# Designing a minibinder for a YbjN domain-containing protein

The target, a YbjN domain-containing protein from a Myxococcales bacterium: MNIDMLVQQIASYRGWPMVRTQPGAFKIEVATTQGRTQVVQIHTGRDPDGRPMAFIWSVICEVSGIGDPYYLLRLNADLAYGALAVRDRNVILVETQLIESADAEEVTRAVFYVARYADDLEKQVYGDEDLN

The starting binder, 76 residues long: RKVNIPDRELSADEFFSLLENEVLPEDSVYSLQVFPREEDGIPYNILKYTVELGDETDIFYFARRGDKFKFLGREQ

The predicted pose of the binder on its target:
């Protein structure tokens, strides 16, 4: 199953609005809690062996919102899904999946938990504002 | 552009094949908006696909009830 079909199956069944901004790049608006939403982005890439990968990620905050970067590293040790990282000036949560072996349920779980964890951490940084 | 959409209820497999082969061109930019609705106490969703390819914009509407889909109309 290709990535476009996976994203469409997920978005249509979960009722998540989405945009394909260009081939291989998607934004999904995931409902998390109590009317909140979190944007999850998916782009395609390749693993070191050249196999197609989905990179599923969401922005948590600007790096300036984090007083102690070692706090993020400690959180990483306990995450069941994804990894915290810094990219450009943003703290992100990123999960990767091999497209060849992924199915709709596996990708749905990844998208949902990336959204939920990122939204929870955003709340800790900005309070109850939903900026992402 | 010409798009062939059956005027009948579609299975999930038929719907996603239709999206891939007819509604969502490989090089397009598109969005999905979801509008919850209710008919006789039974919830369903209206799916609105806005598809941009070059200078053309198409809008396709579908109803989703469970794992069944029905084409509702197209705007150009």
């Amino acid at each position: 199953m290709n990535i476009d079909m996976l994203v469409q199956q997920i978005a249509s069944y979960r009722g998540w609005p989405m945009v394909r901004t260009q081939p291989g790049a998607f934004k999904i608006e995931v409902a998390t809690t109590q009317g909140r939403t979190q944007v999850v982005q998916i782009h395609t890439g390749r693993d070191p062996d050249g196999r197609p990968m989905a990179f599923i990620w969401s922005v948590i905050c600007e790096v300036s919102g984090i007083g102690d970067p070692y706090y993020l590293l400690r959180l990483n040790a306990d995450l069941a899904y994804g990894a915290l990282a810094v990219r450009d000036r943003n703290v992100i949560l990123v999960e990767t999946q091999l497209i060849e072996s992924a199915d709709a349920e596996e990708v749905t779980r990844a998208v949902f938990y990336v959204a939920r964890y990122a939204d929870d951490l955003e709340k800790q940084v900005y309070g109850d504002e939903d900026l992402n | 552009r010409k798009v062939n959409i059956p005027d009948r209820e579609l299975s999930a497999d038929e719907f996603f094949s239709l999206l891939e082969n007819e509604v969502l061109p490989e090089d397009s930019v598109y969005s999905l908006q979801v509008f919850p609705r209710e008919e006789d106490g039974i919830p369903y969703n209206i799916l609105k696909y806005t598809v941009e390819l070059g200078d053309e914009t198409d809008i396709f509407y579908f109803a989703r009830r469970g794992d069944k889909f029905k084409f509702l109309g197209r705007e150009q």

The site combines a target helix, spanning Asp4 to Tyr13, with a strand from Met18 to Thr21. The binder lays its first helix against the target helix, pairs its first strand with the target strand, and meets the target's Arg20 with the intervening loop. All structures and effects on binding described here are computed rather than measured.

## 1. p.Leu19Tyr/p.Ser28Ala/p.Leu32Ser

The binder's Leu19 touches target Gln8, Ser28 hydrogen-bonds to target Arg20, and Leu32 rests against target Ala11 and Met18. On this prediction, the mutations would make binding much weaker. No reliable pose emerges, so contacts cannot explain the loss.

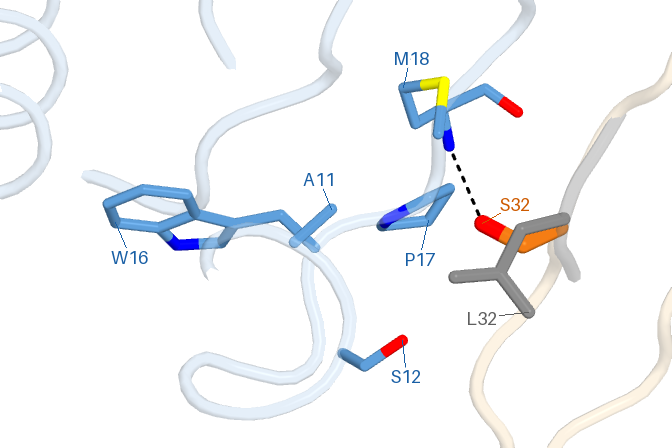
The p.Leu32Ser mutation, old side chain gray and new orange, with target Ala11, Ser12, Trp16, Pro17 and Met18 in blue. The close-ups each come from a single predicted structure, whose polar contacts are dashed; some don't hold up in repeat predictions, and the text doesn't count them.

## 2. p.Glu20Gly/p.Leu32Val/p.Leu47Val

Helical Glu20 hydrogen-bonds to target Asn2 and touches Met5. On the binder's strands, Leu32 meets target Ala11 and Met18, and Leu47 grazes target Ser12. In predicted binding, the starting design has the advantage. Gly20 makes no lasting contact, and Val32 keeps target Met18 but loses Ala11, suggesting that the smaller residues cover too little surface.

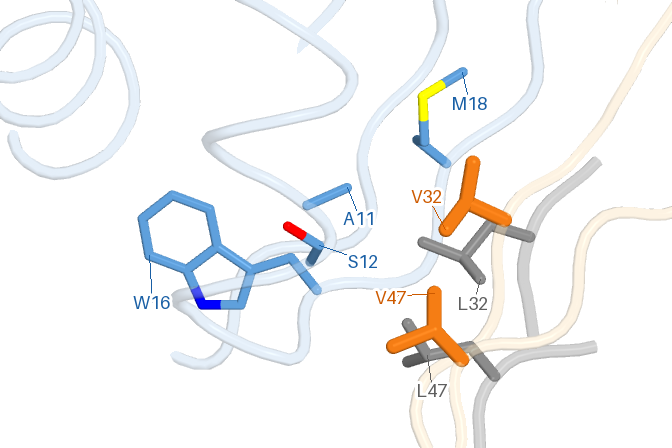
The p.Leu32Val/p.Leu47Val mutations with target Ala11, Ser12, Trp16 and Met18.

## 3. p.Asp27Val

Asp27, in the binder's loop, only brushes target Arg20 and Pro23. With valine here, engagement is expected to be impaired. Val27 gains a backbone hydrogen bond to target Arg20, but contacts elsewhere with target Asn2, Gln8 and Thr21 are lost. A branched side chain may reshape the loop and shift the binder.

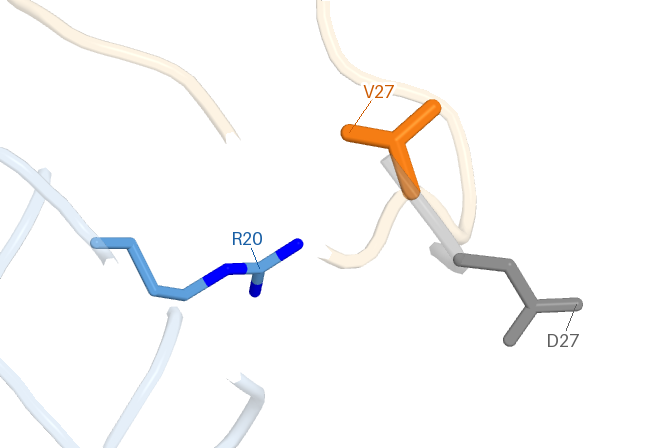
The p.Asp27Val mutation near target Arg20, with the old binder laid onto the new pose.

## 4. p.Glu20Met

The binder's Glu20 reaches target Asn2 and Met5. In the model, this mutant looks like a better binder than the starting design, and it becomes the best design so far. Met20 gives up the hydrogen bond but lies across target Asp4, Met5 and Gln8. Broader packing probably helps, as may removing a negative charge near target Asp4.

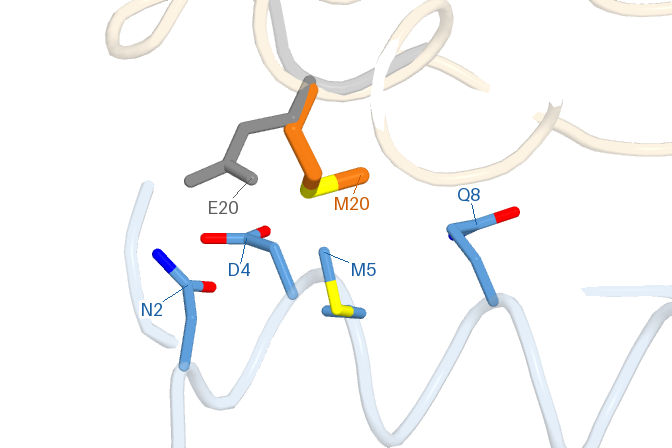
The p.Glu20Met mutation with target Asn2, Asp4, Met5 and Gln8.

## 5. p.Leu47His/p.Arg64Lys/p.Arg65Lys

Leu47 grazes target Ser12, Arg64 hydrogen-bonds to the target backbone at Ser12 and Tyr13, and Arg65 has no lasting contact. The modelled interaction is strengthened, and all three mutations are carried forward. His47 settles against target Ser12, while Lys64 loses the backbone bonds and Lys65 stays uninvolved. The histidine's closer fit may help, but its effect is not isolated.

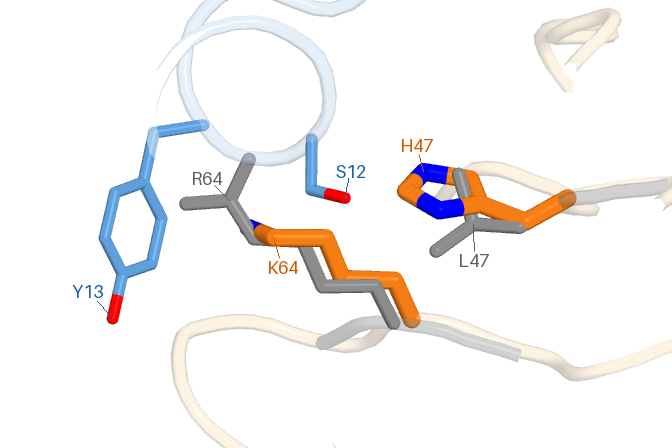
The p.Leu47His/p.Arg64Lys mutations with target Ser12 and Tyr13.

## 6. p.Leu32Gln

Leu32 touches target Ala11 and Met18, pairing with the latter's backbone. The mutation has essentially no predicted effect on binding and is not kept. Gln32 preserves the pairing and hydrogen-bonds to target Gln8 and Ser12 and the backbone of Ala11 and Trp16. These bonds may just repay the lost hydrophobic packing and the cost of stripping water from an amide.

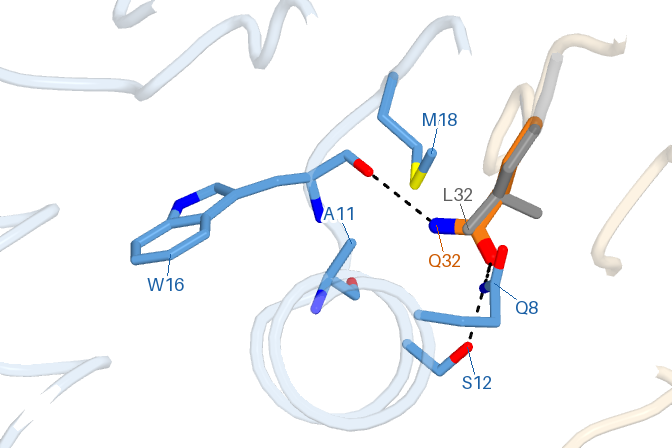
The p.Leu32Gln mutation with target Gln8, Ala11, Ser12, Trp16 and Met18.

## 7. p.Phe16Ala/p.Pro25Glu/p.Ser28Pro

Phe16 spans the target helix from Met5 to Tyr13, while Pro25 and Ser28 hydrogen-bond to target Arg20. These mutations are predicted to weaken binding. Ala16 reaches only target Gln9, Glu25 disengages, and Pro28 keeps only the backbone bond. Lost aromatic surface and a looser hold on the arginine are both plausible causes.

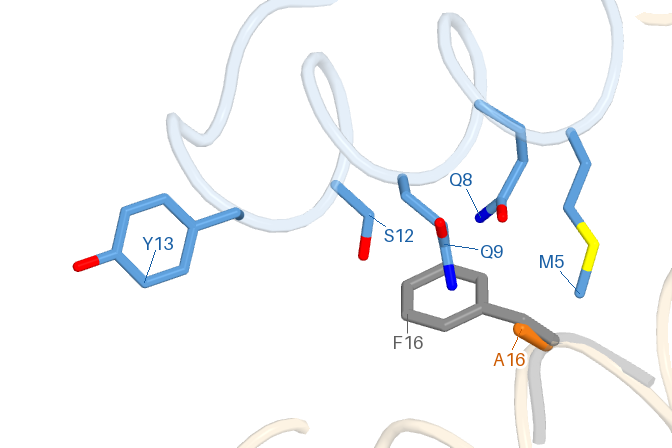
The p.Phe16Ala mutation with target Met5, Gln8, Gln9, Ser12 and Tyr13.

## 8. p.Ala12Glu/p.Met20Glu/p.Glu26Asp

The binder's Ala12 brushes target Tyr13, Met20 covers target Asp4, Met5 and Gln8, and the Glu26 backbone bonds to target Arg20. The best design so far has a large advantage in computed binding. Glu12 now meets the tyrosine and Asp26 keeps the bond, but Glu20 touches only target Met5. That reduced packing may explain part of the loss.

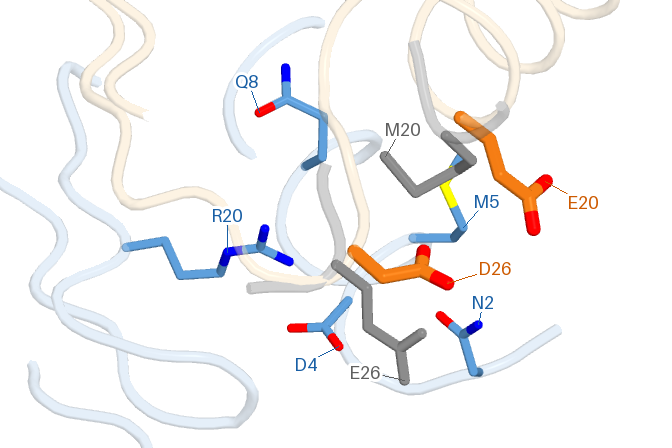
The p.Met20Glu/p.Glu26Asp mutations with target Asn2, Asp4, Met5, Gln8 and Arg20.

## 9. p.Leu24Lys/p.Glu26Gln/p.Tyr49Phe

Leu24 rests against target Gln8, the Glu26 backbone bonds to target Arg20, and Tyr49 hydrogen-bonds to target Ser12. If the binder takes on these mutations, engagement is expected to be severely impaired. Lys24 bonds to target Gln8, Gln26 keeps the backbone bond, and Phe49 trades its bond for contact with target Gln8. The missing hydroxyl, or a more positive loop near the target's arginine, may be costly.

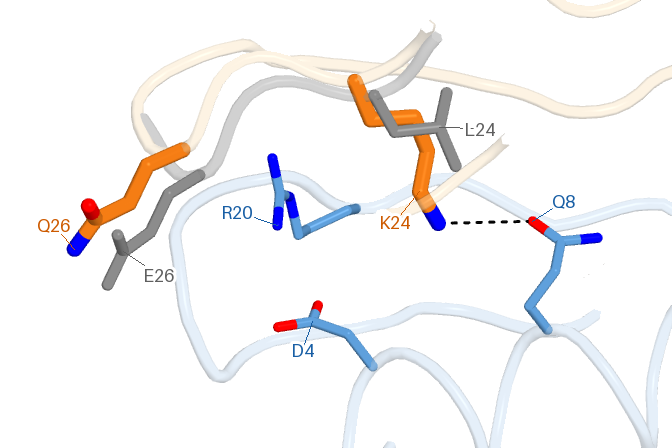
The p.Leu24Lys/p.Glu26Gln mutations with target Asp4, Gln8 and Arg20.

## 10. p.Met20Glu/p.His47Leu/p.Lys65Val

Met20 covers target Asp4, Met5 and Gln8, His47 meets target Ser12, and Lys65 has no stable partner. In the model, this mutant binds about as well as the best design so far, which stands. Glu20 regains target Asn2, while Leu47 only skims target Ser12. New contacts, from Leu19 to target Met5 and Tyr30 to target Gln8, may offset the lost packing.

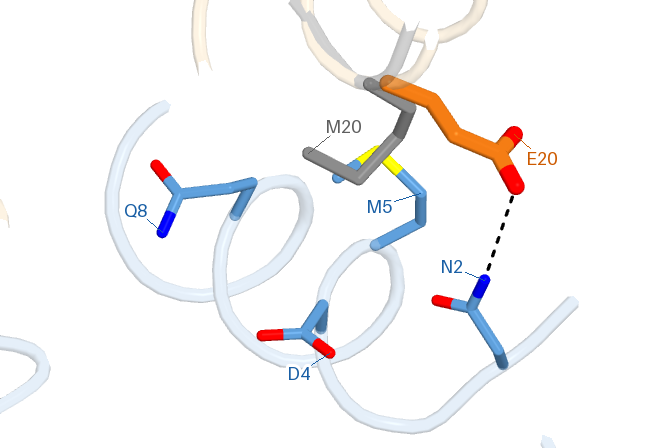
The p.Met20Glu mutation with target Asn2, Asp4, Met5 and Gln8.

## 11. p.Asp27Asn/p.Tyr49Leu/p.Lys64Leu

Asp27 brushes target Arg20 and Pro23, Tyr49 bonds to target Ser12, and Lys64 skims target Ser12 and Tyr13. The predicted interaction is weakened. Asn27 changes little and Leu64 leans on target Tyr13, but Leu49 loses the hydrogen bond. Binder Phe16 and His47 also stop packing against target Ser12, which may outweigh a new bond from His47 to its backbone.

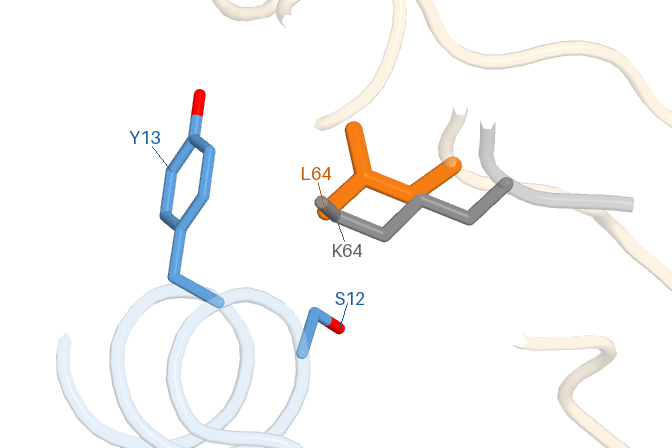
The p.Lys64Leu mutation with target Ser12 and Tyr13.

## 12. p.Phe16Asp/p.Val29Phe/p.Tyr49Phe

Phe16 spans the target helix, Val29 touches target Thr21, and Tyr49 bonds to target Ser12. The computed effect on binding is strongly unfavorable. Asp16 contacts only target Gln9 and Phe49 loses the hydrogen bond, although Phe29 spreads over target Val19 to Thr21. Extra contact with the strand apparently cannot compensate for uncovering the helix.

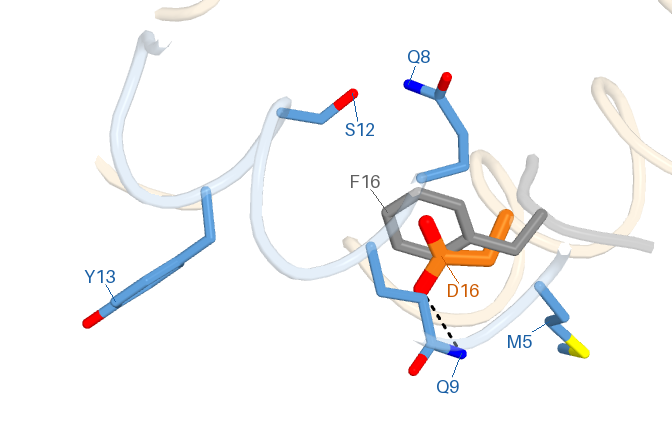
The p.Phe16Asp mutation with target Met5, Gln8, Gln9, Ser12 and Tyr13.

## 13. p.Met20Glu/p.Val29Thr/p.Lys64Leu

Met20 covers target Asp4, Met5 and Gln8, Val29 meets target Thr21, and Lys64 skims target Ser12 and Tyr13. On this prediction, binding would be weaker. Thr29 keeps its neighbor and Leu64 stays peripheral, while Glu20 exchanges target Asp4 and Gln8 for a bond to Asn2. Lost methionine packing may contribute, this time without enough compensation.

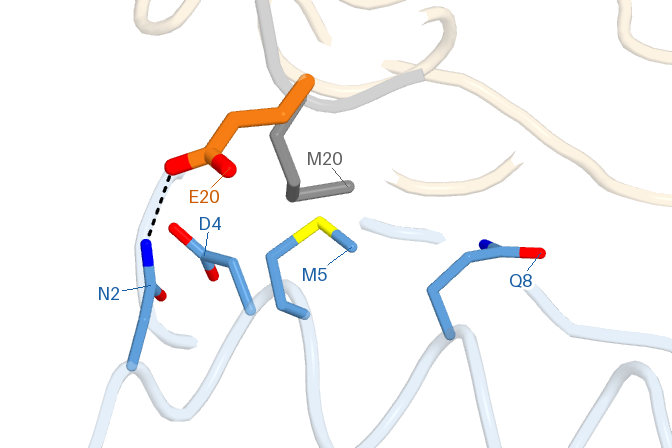
The p.Met20Glu mutation beside target Asn2, Asp4, Met5 and Gln8.

## 14. p.Val29Ile

Val29, at the end of the binder's loop, touches target Thr21. Predicted binding is a tie with the best design so far, so valine stays. Ile29 makes the same contact, suggesting that the extra carbon finds little to do.

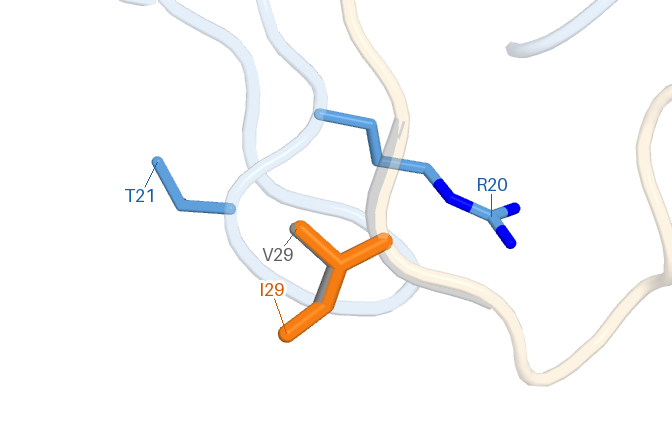
The p.Val29Ile mutation with target Arg20 and Thr21.

## 15. p.Phe16Tyr/p.Glu26His/p.Val34Ser

Phe16 covers the target helix, the Glu26 backbone bonds to target Arg20, and Val34 touches target Gly15. With these mutations, engagement is expected to suffer. His26 and Ser34 keep their partners, while Tyr16 gains a bond to target Ser12 but loses Met5 and Tyr13. The hydroxyl may displace the ring, although the other mutations could also matter.

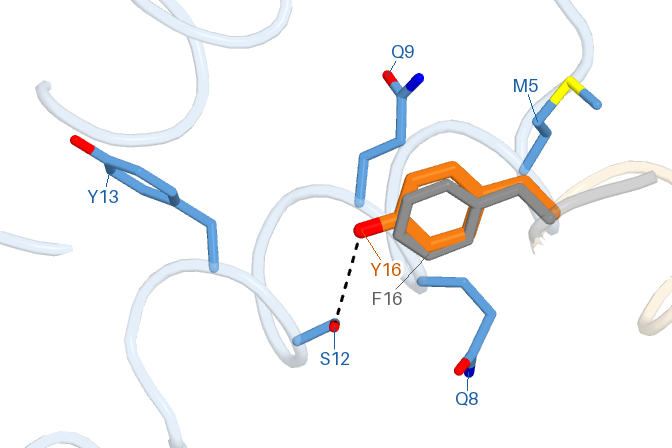
The p.Phe16Tyr mutation with target Met5, Gln8, Gln9, Ser12 and Tyr13.

## 16. p.Met20Glu/p.Val29Thr/p.Leu32Asn

Met20 lies along the target helix, Val29 meets target Thr21, and Leu32 touches target Ala11 and Met18. The modelled mutant looks like a much worse binder than the best design so far. Thr29 holds its contact, but Glu20 retains only target Met5, and Asn32 only target Met18. Asparagine seems too short for glutamine's hydrogen bonds and too polar to replace leucine.

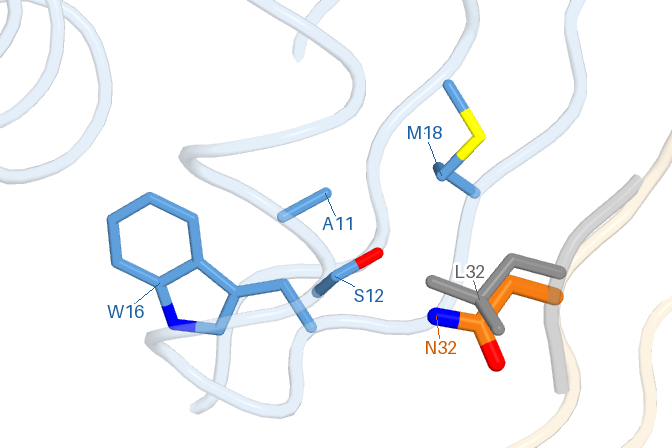
The p.Leu32Asn mutation with target Ala11, Ser12, Trp16 and Met18.

## 17. p.Leu24Ile/p.Ser31Glu/p.Leu32Gln

Leu24 touches target Gln8, Ser31 target Val19, and Leu32 target Ala11 and Met18. The computed interaction is strengthened, and these mutations are carried forward. Ile24 only brushes target Arg20, Glu31 stays against target Val19, and Gln32 again bonds to target Gln8, Ala11, Ser12, Trp16 and Met18. Since glutamine alone is neutral, the gain probably needs one or both companions, though their contacts do not show why.

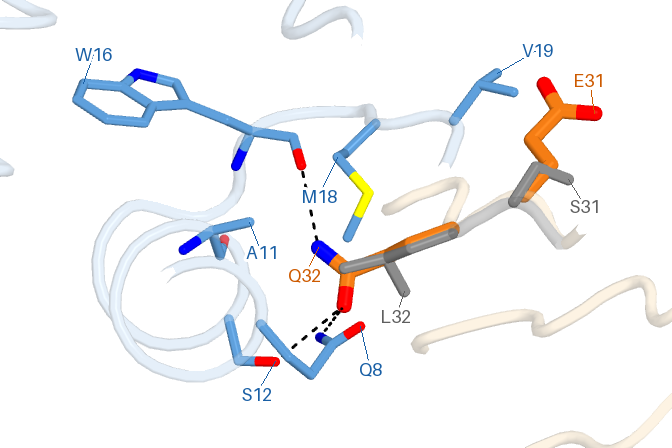
The p.Ser31Glu/p.Leu32Gln mutations with target Gln8, Ala11, Ser12, Trp16, Met18 and Val19.

## 18. p.Ser28Tyr/p.Val29Phe/p.His47Leu

Ser28 bonds to target Arg20 through both backbone and side chain, Val29 meets target Thr21, and His47 touches target Ser12. The predicted effect is strongly unfavorable. Tyr28 keeps only the backbone bond, Phe29 spreads along the target strand, and Leu47 draws back. The lost serine bond and added bulk in the loop may both contribute.

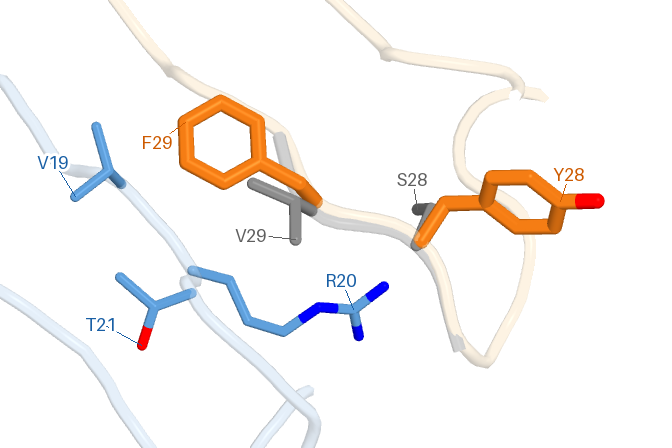
The p.Ser28Tyr/p.Val29Phe mutations with target Val19, Arg20 and Thr21.

## The final design

Mutant 17 is the best overall, with predicted binding far better than that of the starting design. It carries p.Glu20Met/p.Leu24Ile/p.Ser31Glu/p.Leu32Gln/p.Leu47His/p.Arg64Lys/p.Arg65Lys.

Its sequence: RKVNIPDRELSADEFFSLLMNEVIPEDSVYEQQVFPREEDGIPYNIHKYTVELGDETDIFYFAKKGDKFKFLGREQ

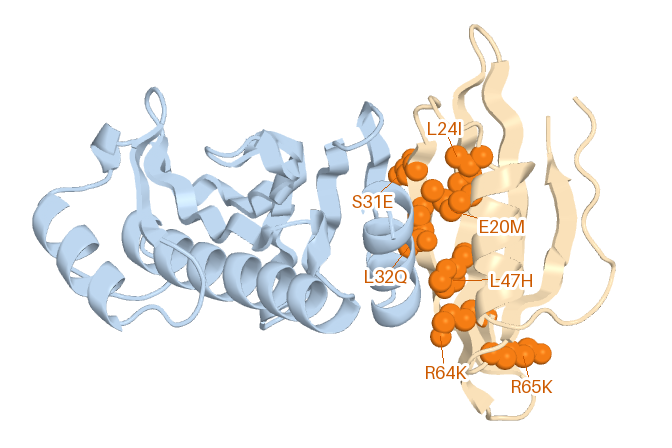
The final complex, target pale blue and binder pale orange, with side chains that differ from the start as orange spheres.

## What this target wants

Against the target helix, the predictions favor broad hydrophobic contact from binder Phe16 and Met20. Methionine is the only improvement isolated by a single mutation, although one combination tolerates its loss. Binder His47 and Tyr49 add packing and a hydrogen bond at target Ser12.

Along the target strand, the favored design pairs the backbones of binder Tyr30 and Gln32 with target Arg20 and Met18. Binder position 32 suits either leucine for packing or glutamine for hydrogen bonding, and position 29 accepts valine or isoleucine. The loop around target Arg20 does best with binder Asp27 and Ser28 intact.

The predictions argue against valine at binder position 27. On evidence from combined mutations only, they also discourage serine, valine or asparagine at 32, phenylalanine at 29, and replacing the binder's Phe16, Glu26, Ser28 or Tyr49.